# Mutating an antibody Fv against a SnoaL-like domain-containing protein

The target was a SnoaL-like domain-containing protein from Pseudomonadota: MNSSSKELYTEQIRTYLAALERGDVGAICALFTPDAQIFSPFLGWMKPAPFFAKVNAASGKSTITPIDICVSATGAPRATGYFIYDWGLKDGSAVRFECVDVFEFDENAIIERMIIVYDTYPIRSTVGDKYA

The starting Fv, numbered sequentially along each chain, was: VH: QVQLVQSGAEVKKPGSSVKVSCKASGYTFTEYSISWVRQAPGQGLEWIGGIKPRLGTINYNAKFQGRVTITVDKSTTTAYMELSSLRSEDTAVYFCARSALEEDSPKGQVWGQGTTVTVSS VL: DIQMTQSPSSLSASVGDRVTITCKASQSIYIALAWYQQKPGKAPKFLIYAARLLASGVPDRFSGSGSGTDFTLTISSLQPEDFATYFCQQSRGTSKTFGQGTKLEIK

Structure prediction before any mutation:
Amino acid sequence: MNSSSKELYTEQIRTYLAALERGDVGAICALFTPDAQIFSPFLGWMKPAPFFAKVNAASGKSTITPIDICVSATGAPRATGYFIYDWGLKDGSAVRFECVDVFEFDENAIIERMIIVYDTYPIRSTVGDKYA
Amino acid sequence: QVQLVQSGAEVKKPGSSVKVSCKASGYTFTEYSISWVRQAPGQGLEWIGGIKPRLGTINYNAKFQGRVTITVDKSTTTAYMELSSLRSEDTAVYFCARSALEEDSPKGQVWGQGTTVTVSS
Amino acid sequence: DIQMTQSPSSLSASVGDRVTITCKASQSIYIALAWYQQKPGKAPKFLIYAARLLASGVPDRFSGSGSGTDFTLTISSLQPEDFATYFCQQSRGTSKTFGQGTKLEIK
């Protein structure tokens, strides 16, 4: 009914990207429901805490460059964050890719689903065993 | 129109089970969560559990875990809550509720009419 | 489980009064807080979500605020139809616990 929901989704995604950039697993996980589902191209479906623990364990210094945030044209509780990820890995390697995260929200605008979308082909040889 | 219609009142003996149904209509059933909430006479609201059909996740209030089972039948768009090993303190009105979608949802949050369950020996 | 404590348990007020009801969480729930209104013999009515956003059809005399552990529901000018019991509910945990309720009665 009111446009404040779309504004809140935008704020949640900005908060997520800032927390992701600084590696703040606690701040990231606070944005998700505990039973949320995250799809990663390399890891499949995971819950937030174990997923972001794996990301943090694999990560060195990263930079996130936000490009845009889009809200659902249909009014669904869904929004996307589009950004460039300069992902520094702990083994000293680094990768750069464009990423679109698709977020779905619960009735209190807490993230209950996230689908991570990016082209894995350019980075498969760098990243493939980092989550093992 | 969006509607949740619950099964009728039940009188049960201690130690038995009750299964309350919640028939949903007027919306895409798998798009919304269903929660179960109860209220004993003169008491506050108590969340029993909920199901997110799209995600396939079910969560229970720890107080009821082991005694409650929440299921859905997508083909009949019906949610069920079964409570076993009934006690007199399980006497309550049991509600199902559908979550609100965001601002474009025409009805917001929708509640069933309630099902009175009386547990007496 | 996350415990929700409401204050006061009951209060009396007159039409036109400003009324404030609080809800305290036993641990941070960020903004995962909803408010409900319930009249005797009726299902609860959804008022506020995400701590501060009005549900569809709710008059703007209702407002919510807070983040973390301390939350407030305010009715800026009480109307006759607002006499009811009010509940907060958290959705941060896997268990979505309600506060014990605040009964708002006519003075």

All structures and binding outcomes here were predicted by computation, and none came from an assay.

## Trial 1: VL position 31

With proline in place of VL Ile31, binding to the target was predicted to improve. Isoleucine had rested against target Leu8, and proline kept that contact while also reaching target Ile110. Its compact ring may have suited this hydrophobic patch.

The effects spread further. VL Tyr30 let go of target Gln12 and Leu31, while VH Lys52 and Thr57 gained contacts with target Asp35, and the VH Leu55 backbone hydrogen-bonded to target Gln37. This design became the template, the best so far and the basis for further mutations.

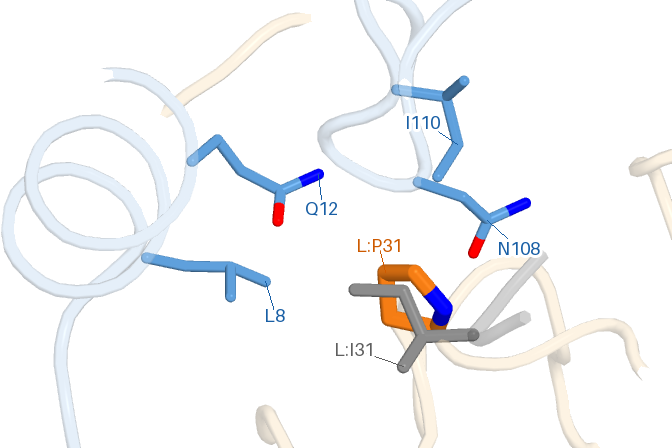
Proline in place of VL Ile31 near target Leu8 and Ile110, with the old side chain gray, the new one orange and target residues blue. In every panel, a dashed line is a polar contact in that particular model; the description keeps to bonds found in a majority of the models.

## Trial 2: VL position 50

Tryptophan in place of VL Ala50 was likely a major setback. Alanine had sat against target Asn108 and hydrogen-bonded to it through the backbone. The variant could not be placed reliably on the target, so its contacts were unknown, but the large indole plausibly did not fit where a methyl group had. The template kept alanine.

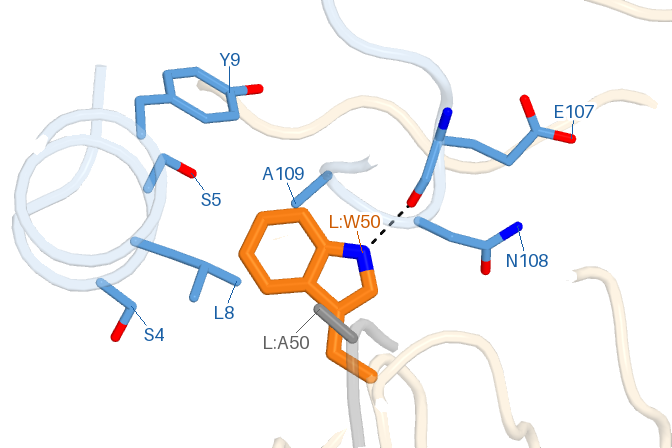
Tryptophan in place of VL Ala50, with target Leu8, Glu107 and Asn108.

## Trial 3: VH position 102

What glycine in place of VH Glu102 did, basically, was boost predicted binding. Glutamate had hydrogen-bonded to target Ser5 and lain against Tyr9 and Pro77, whereas glycine only grazed target Tyr9, Gly75, Ala76 and Pro77. The contacts therefore did not explain the gain. Glycine may have let CDR-H3 bend more comfortably, or spared it the cost of partly burying a charge. The mutation joined the template.

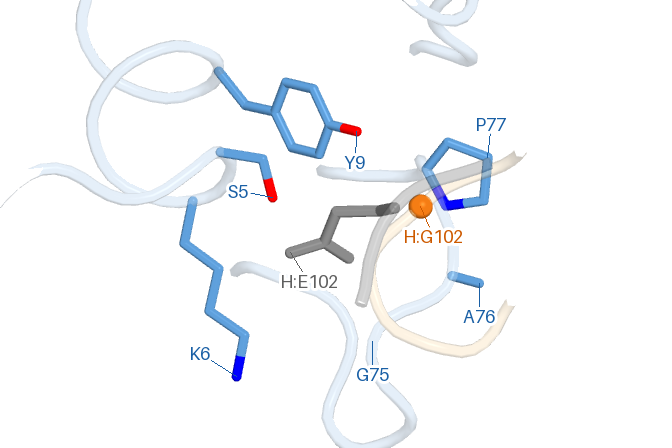
Glycine in place of VH Glu102, with target Ser5, Tyr9 and Pro77.

## Trial 4: VH position 55

When tyrosine was introduced in place of VH Leu55, modelled binding weakened. Leucine had nestled among target Asp35, Gln37, Glu112 and Arg113, with a backbone hydrogen bond to Gln37. Tyrosine held on to Arg113 alone, though it added a hydrogen bond to target Glu104. VH Lys52 and Thr57 also loosened their hold on target Asp35, suggesting that the longer side chain unsettled CDR-H2. Leucine stayed.

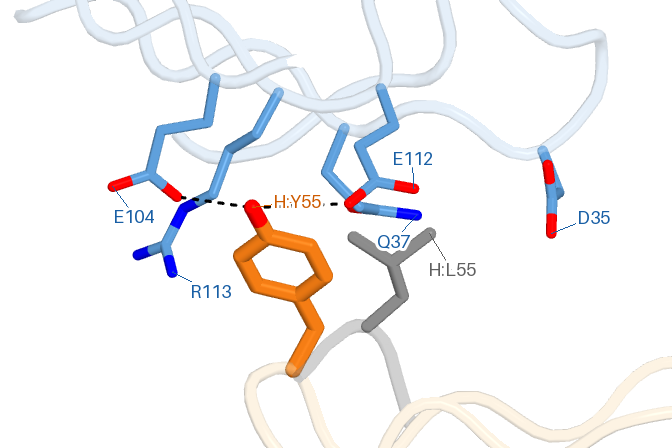
Tyrosine in place of VH Leu55, with target Asp35, Gln37, Glu104 and Arg113.

## Trial 5: VH position 107

Arginine in place of VH Lys107 was likely a wash. Lysine had made no lasting contact, while arginine hydrogen-bonded to the backbone of target Thr74 and Gly75. Meanwhile, VH Asp104 stopped touching that glycine, so gain and loss may have cancelled within CDR-H3. The template was unchanged.

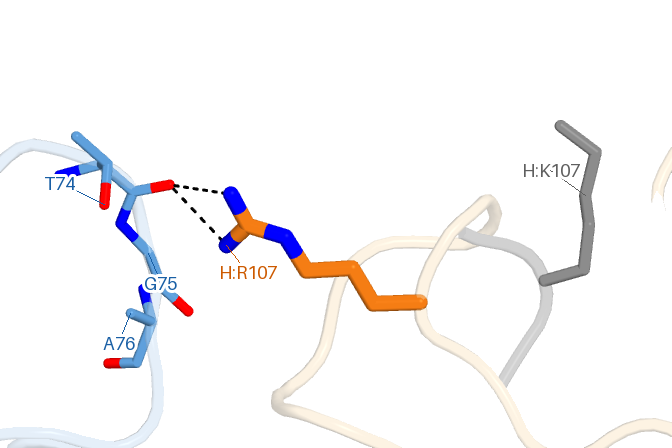
Arginine in place of VH Lys107 near target Thr74 and Gly75, with the old binder laid onto the new pose.

## Trial 6: VH positions 52 and 59

What tyrosine in place of VH Lys52 and glycine in place of VH Asn59 did together was sharply reduce predicted binding. Lysine had formed salt bridges with target Asp35 and Glu112, and asparagine had hydrogen-bonded to the same aspartate. No trustworthy arrangement of the new complex emerged. Depriving this acidic patch of its partners was a plausible cause, although neither mutation was tested alone. Both were dropped.

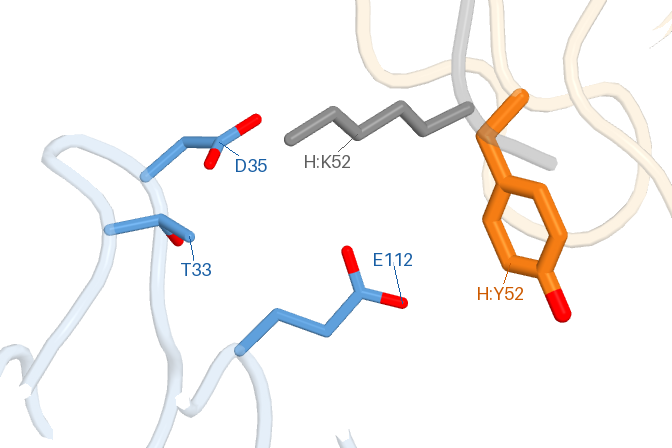
Tyrosine in place of VH Lys52 near target Asp35 and Glu112, with the variant laid onto the earlier design's pose.

## Trial 7: VH position 54 and VL position 91

With glycine in place of VH Arg54 and threonine in place of VL Ser91, binding was expected to weaken. Threonine preserved serine's hydrogen bond to target Asn108. Glycine removed a positive charge from near target Arg78, but also gave up the salt bridge to target Glu104, and neighbouring VH Lys52 and Leu55 lost contacts. This pointed toward the glycine without isolating it. Neither mutation was kept.

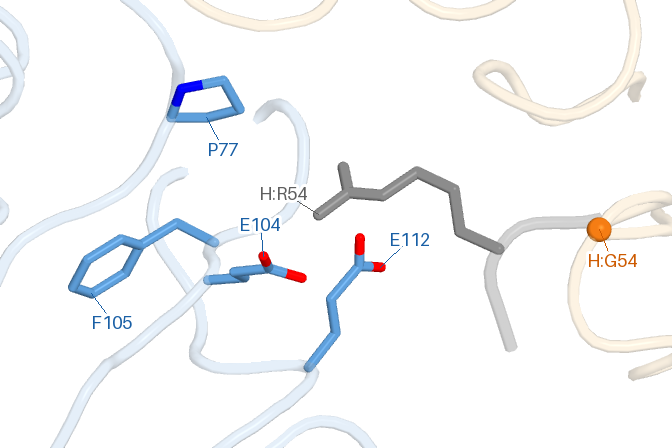
Glycine in place of VH Arg54, with target Glu104 and Glu112.

## Trial 8: VL position 50

Lysine in place of VL Ala50 was predicted to be a large setback. It lay against target Leu8 and Asn108 but lacked alanine's backbone hydrogen bond to Asn108. VH Leu101 and VL Ala32 gained contacts, while the bond from the VH Ala100 backbone to target Glu107 disappeared, as did packing around target Asp35. Taken with the tryptophan result, this suggested a site with room for only a small side chain. Alanine remained.

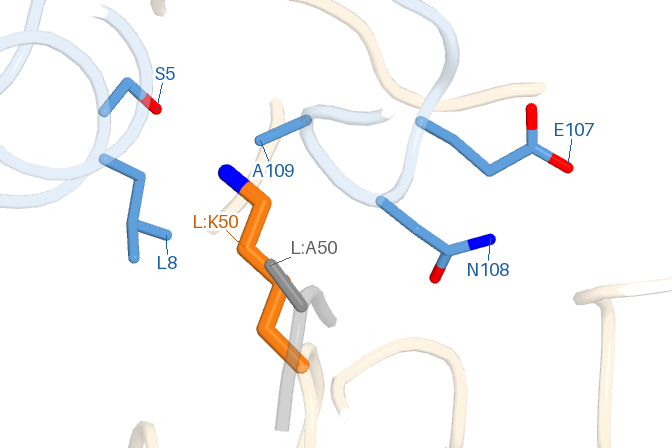
Lysine in place of VL Ala50, with target Leu8, Glu107 and Asn108.

## Trial 9: VL position 53

The basic effect of proline in place of VL Leu53 was to reduce computed binding. Leucine had stretched along target Ser3, Ser4 and Ser5, but proline reached only Ser3. CDR-H3 gained some packing yet lost hydrogen bonds to target Ser5 and Glu107. Proline was probably too short or too rigid to follow this part of the target, and it was not adopted.

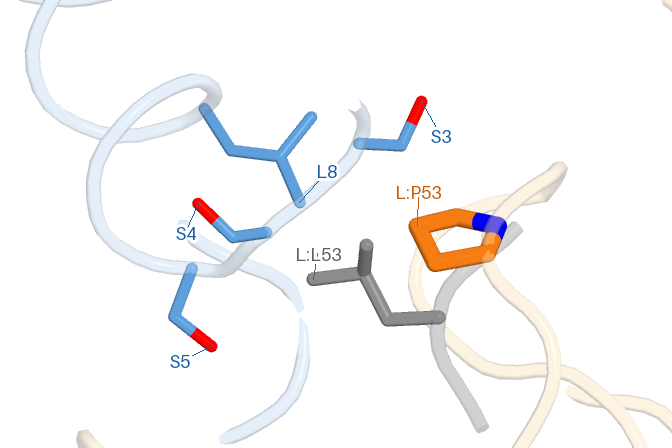
Proline in place of VL Leu53, with target Ser3, Ser4 and Ser5.

## Trial 10: VH position 57 and VL position 91

When aspartate in place of VH Thr57 and arginine in place of VL Ser91 were introduced, predicted binding weakened greatly. Arginine kept the hydrogen bond to target Asn108 and added a salt bridge to Glu107, while aspartate lost threonine's hold on target Asp35. The binder shifted, and VH Lys52 lost its salt bridges to target Asp35 and Glu112. Repulsion between the aspartates, the bulk of arginine, or both could have caused the move. The pair was discarded.

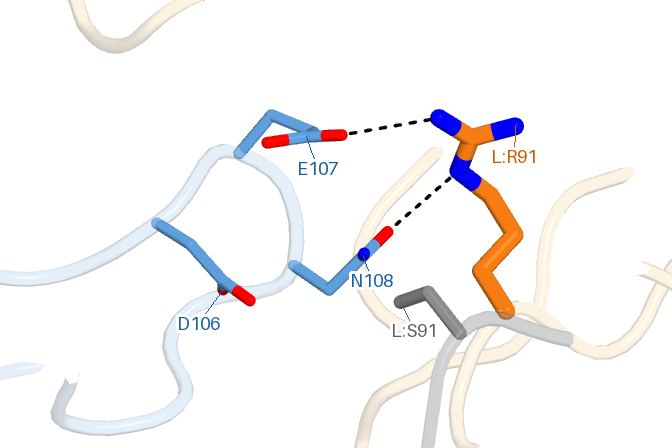
Arginine in place of VL Ser91, with target Asp106, Glu107 and Asn108.

## Trial 11: VH position 57

Isoleucine in place of VH Thr57 was likely a setback. Both side chains branch close to the backbone, and both touched target Asp35, but isoleucine had no hydroxyl to hydrogen-bond with it. VH Lys52 also lost its packing there. The hydroxyl appeared to matter more than contacts gained elsewhere, with target Ser4 and Phe32. The template retained threonine.

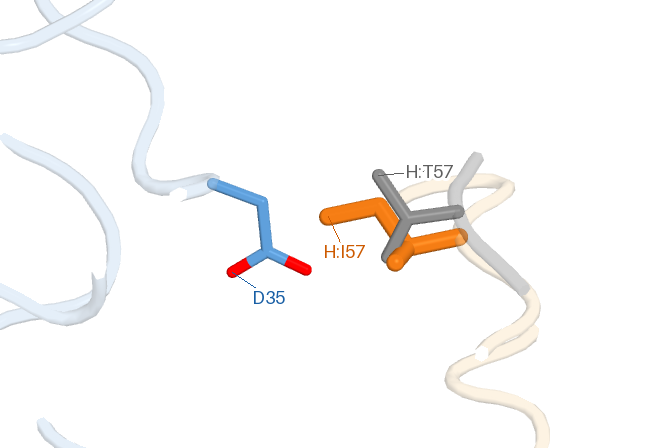
Isoleucine in place of VH Thr57, with target Asp35.

## Trial 12: VH position 100 and VL position 53

What threonine in place of VH Ala100 and isoleucine in place of VL Leu53 did, basically, was leave predicted binding as it was. Threonine kept the backbone hydrogen bond to target Glu107 and added side-chain bonding and packing there. Isoleucine still covered target Ser4 and Ser5 but no longer Ser3. The mutations may have offset each other, or each may have mattered little. Neither was carried forward.

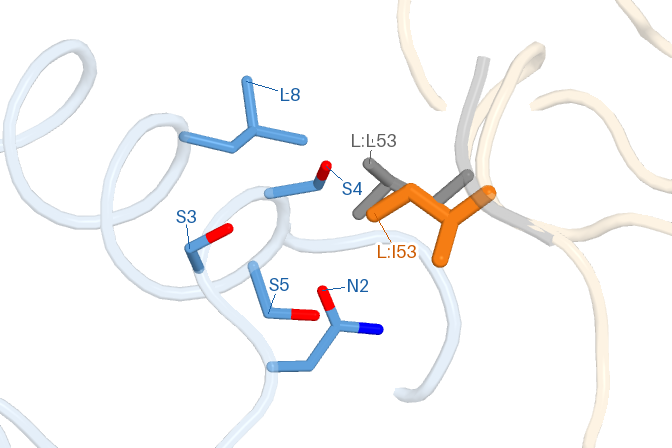
Isoleucine in place of VL Leu53, with target Ser3, Ser4 and Ser5.

## Trial 13: VH position 104

With threonine in place of VH Asp104, binding was expected to stay about the same. Threonine leaned on target Gly75 as aspartate had, and a hydrogen bond formed between the two backbones. Such a bond replaces bonds to water, which may be why it brought no clear benefit. The template stood.

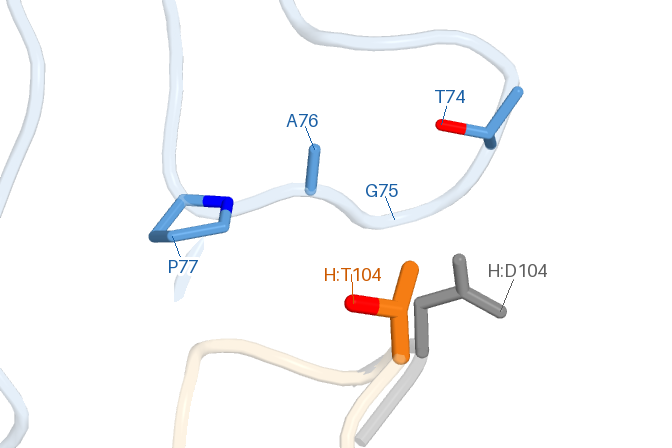
Threonine in place of VH Asp104, with target Thr74, Gly75 and Ala76.

## Trial 14: VH positions 53 and 104

Phenylalanine in place of VH Pro53, together with serine in place of VH Asp104, was likely an improvement. Neither residue at VH position 53 made a sustained contact with the target. Serine stayed against target Gly75 and added a backbone-to-backbone hydrogen bond, while VH Ser99 came to rest on target Glu107.

Threonine had made the same backbone bond without benefit, so that bond alone seemed an insufficient explanation. Serine's smaller size or an indirect effect of phenylalanine on CDR-H2 might have helped, but the two could not be separated. Both entered the template.

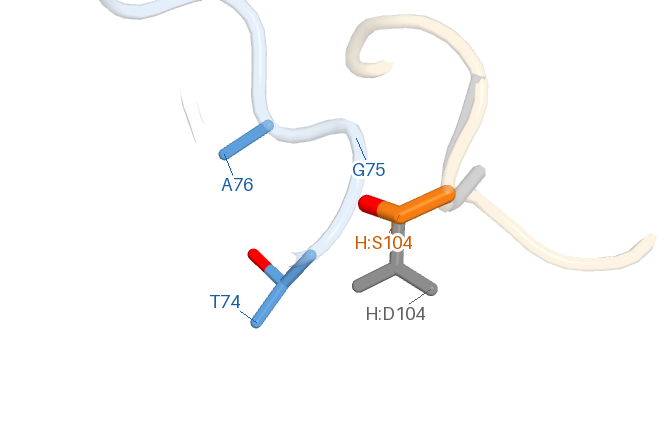
Serine in place of VH Asp104, with target Thr74, Gly75 and Ala76.

## Trial 15: VH position 57

What arginine in place of VH Thr57 did was reduce modelled binding. A positive side chain might have paired with target Asp35, but arginine lost threonine's hydrogen bond and packing there and ended up near the similarly charged target Lys47. VH Ser99 also slipped off target Glu107. Together with the aspartate and isoleucine variants, this suggested a preference for a short, neutral hydrogen-bond donor. Threonine stayed.

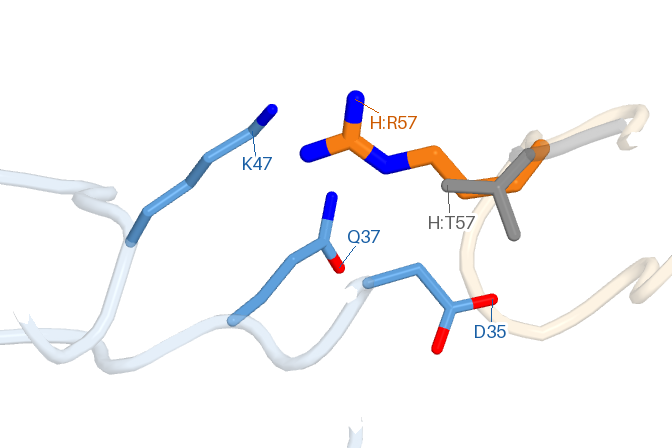
Arginine in place of VH Thr57, with target Asp35, Gln37 and Lys47.

## Trial 16: VH position 103 and VL position 94

When threonine in place of VH Glu103 and tryptophan in place of VL Thr94 were introduced, computed binding stayed about the same. Glutamate had hydrogen-bonded to target Ser5 and Gly75, whereas its replacement merely brushed Ala76 and Arg78. VH Ser104 lost its bond to target Gly75 too. Tryptophan, however, turned a glancing touch on target Pro34 into packing against Pro34 and Asp35, perhaps making up the difference. The template did not change.

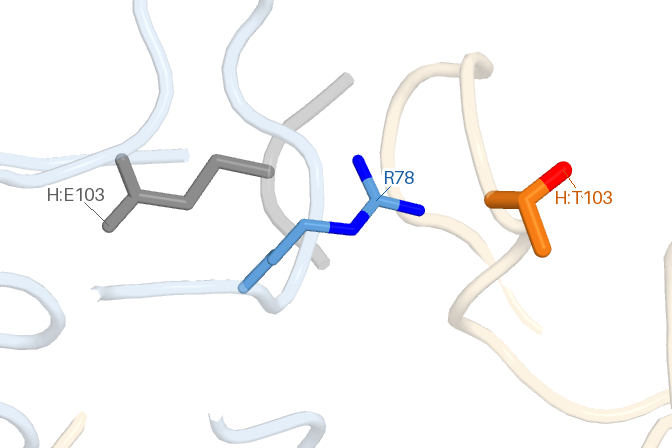
Threonine in place of VH Glu103 near target Arg78, with the old binder laid onto the new pose.

## Trial 17: VH position 99 and VL position 34

Threonine in place of VH Ser99, combined with serine in place of VL Ala34, was likely a wash. Threonine maintained the contact with target Glu107, which VL Phe46 now also reached. The new VL serine hydrogen-bonded to target Asn108, which alanine had scarcely met. The added contacts may only have repaid the cost of shielding polar groups from water. Neither mutation was retained.

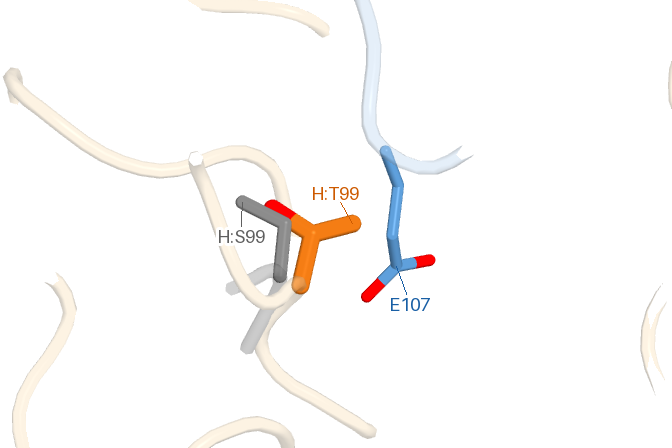
Threonine in place of VH Ser99, with target Glu107.

## The final design

The best design was the template from trial 14, predicted to bind far better than the starting Fv, with moderate confidence in its modelled interface. It carried proline in place of VL Ile31, phenylalanine in place of VH Pro53, glycine in place of VH Glu102 and serine in place of VH Asp104.

Its sequence was: VH: QVQLVQSGAEVKKPGSSVKVSCKASGYTFTEYSISWVRQAPGQGLEWIGGIKFRLGTINYNAKFQGRVTITVDKSTTTAYMELSSLRSEDTAVYFCARSALGESSPKGQVWGQGTTVTVSS VL: DIQMTQSPSSLSASVGDRVTITCKASQSIYPALAWYQQKPGKAPKFLIYAARLLASGVPDRFSGSGSGTDFTLTISSLQPEDFATYFCQQSRGTSKTFGQGTKLEIK

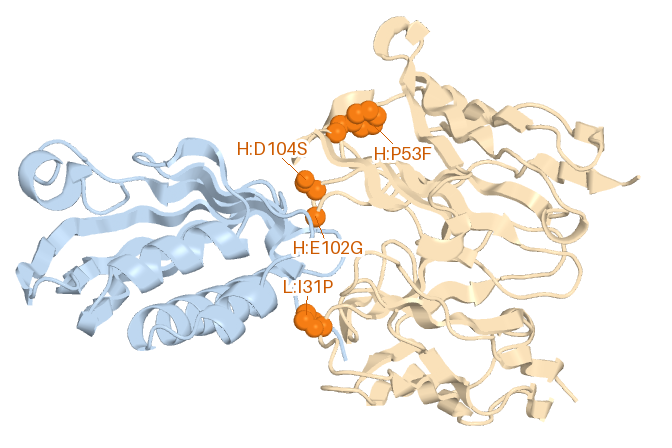
The whole final complex, with the target pale blue, the binder pale orange and side chains that differ from the start as orange spheres.

## What this target wanted from a binder

The predictions favored a CDR-H2 matched to the target's acidic patch. Positive VH Lys52 paired with target Asp35 and Glu112, and VH Arg54 with target Glu104. Neutral, polar VH Thr57 and Asn59 hydrogen-bonded to target Asp35, while aliphatic VH Leu55 fitted beside target Gln37 and Arg113. The evidence was most direct for VH positions 55 and 57, which were mutated alone.

On VL, they favored small residues around target Asn108, above all VL Ala50, with VL Ser91 supplying a hydrogen bond. Proline suited VL position 31 against target Ile110, and a branched aliphatic side chain suited VL position 53 along target Ser4 and Ser5. In CDR-H3, which contacted target Ser5, Gly75, Pro77 and Glu107, they favored VH Gly102, as well as VH Ser104 when accompanied by VH Phe53.

The predictions disfavored bulk at VL position 50, proline at VL position 53, tyrosine at VH position 55, charged or purely hydrophobic residues at VH position 57, and designs that gave up the CDR-H2 salt bridges. Extra hydrogen bonds often left predicted binding unchanged, and every favored step preserved the hold on target Asp35 and Asn108.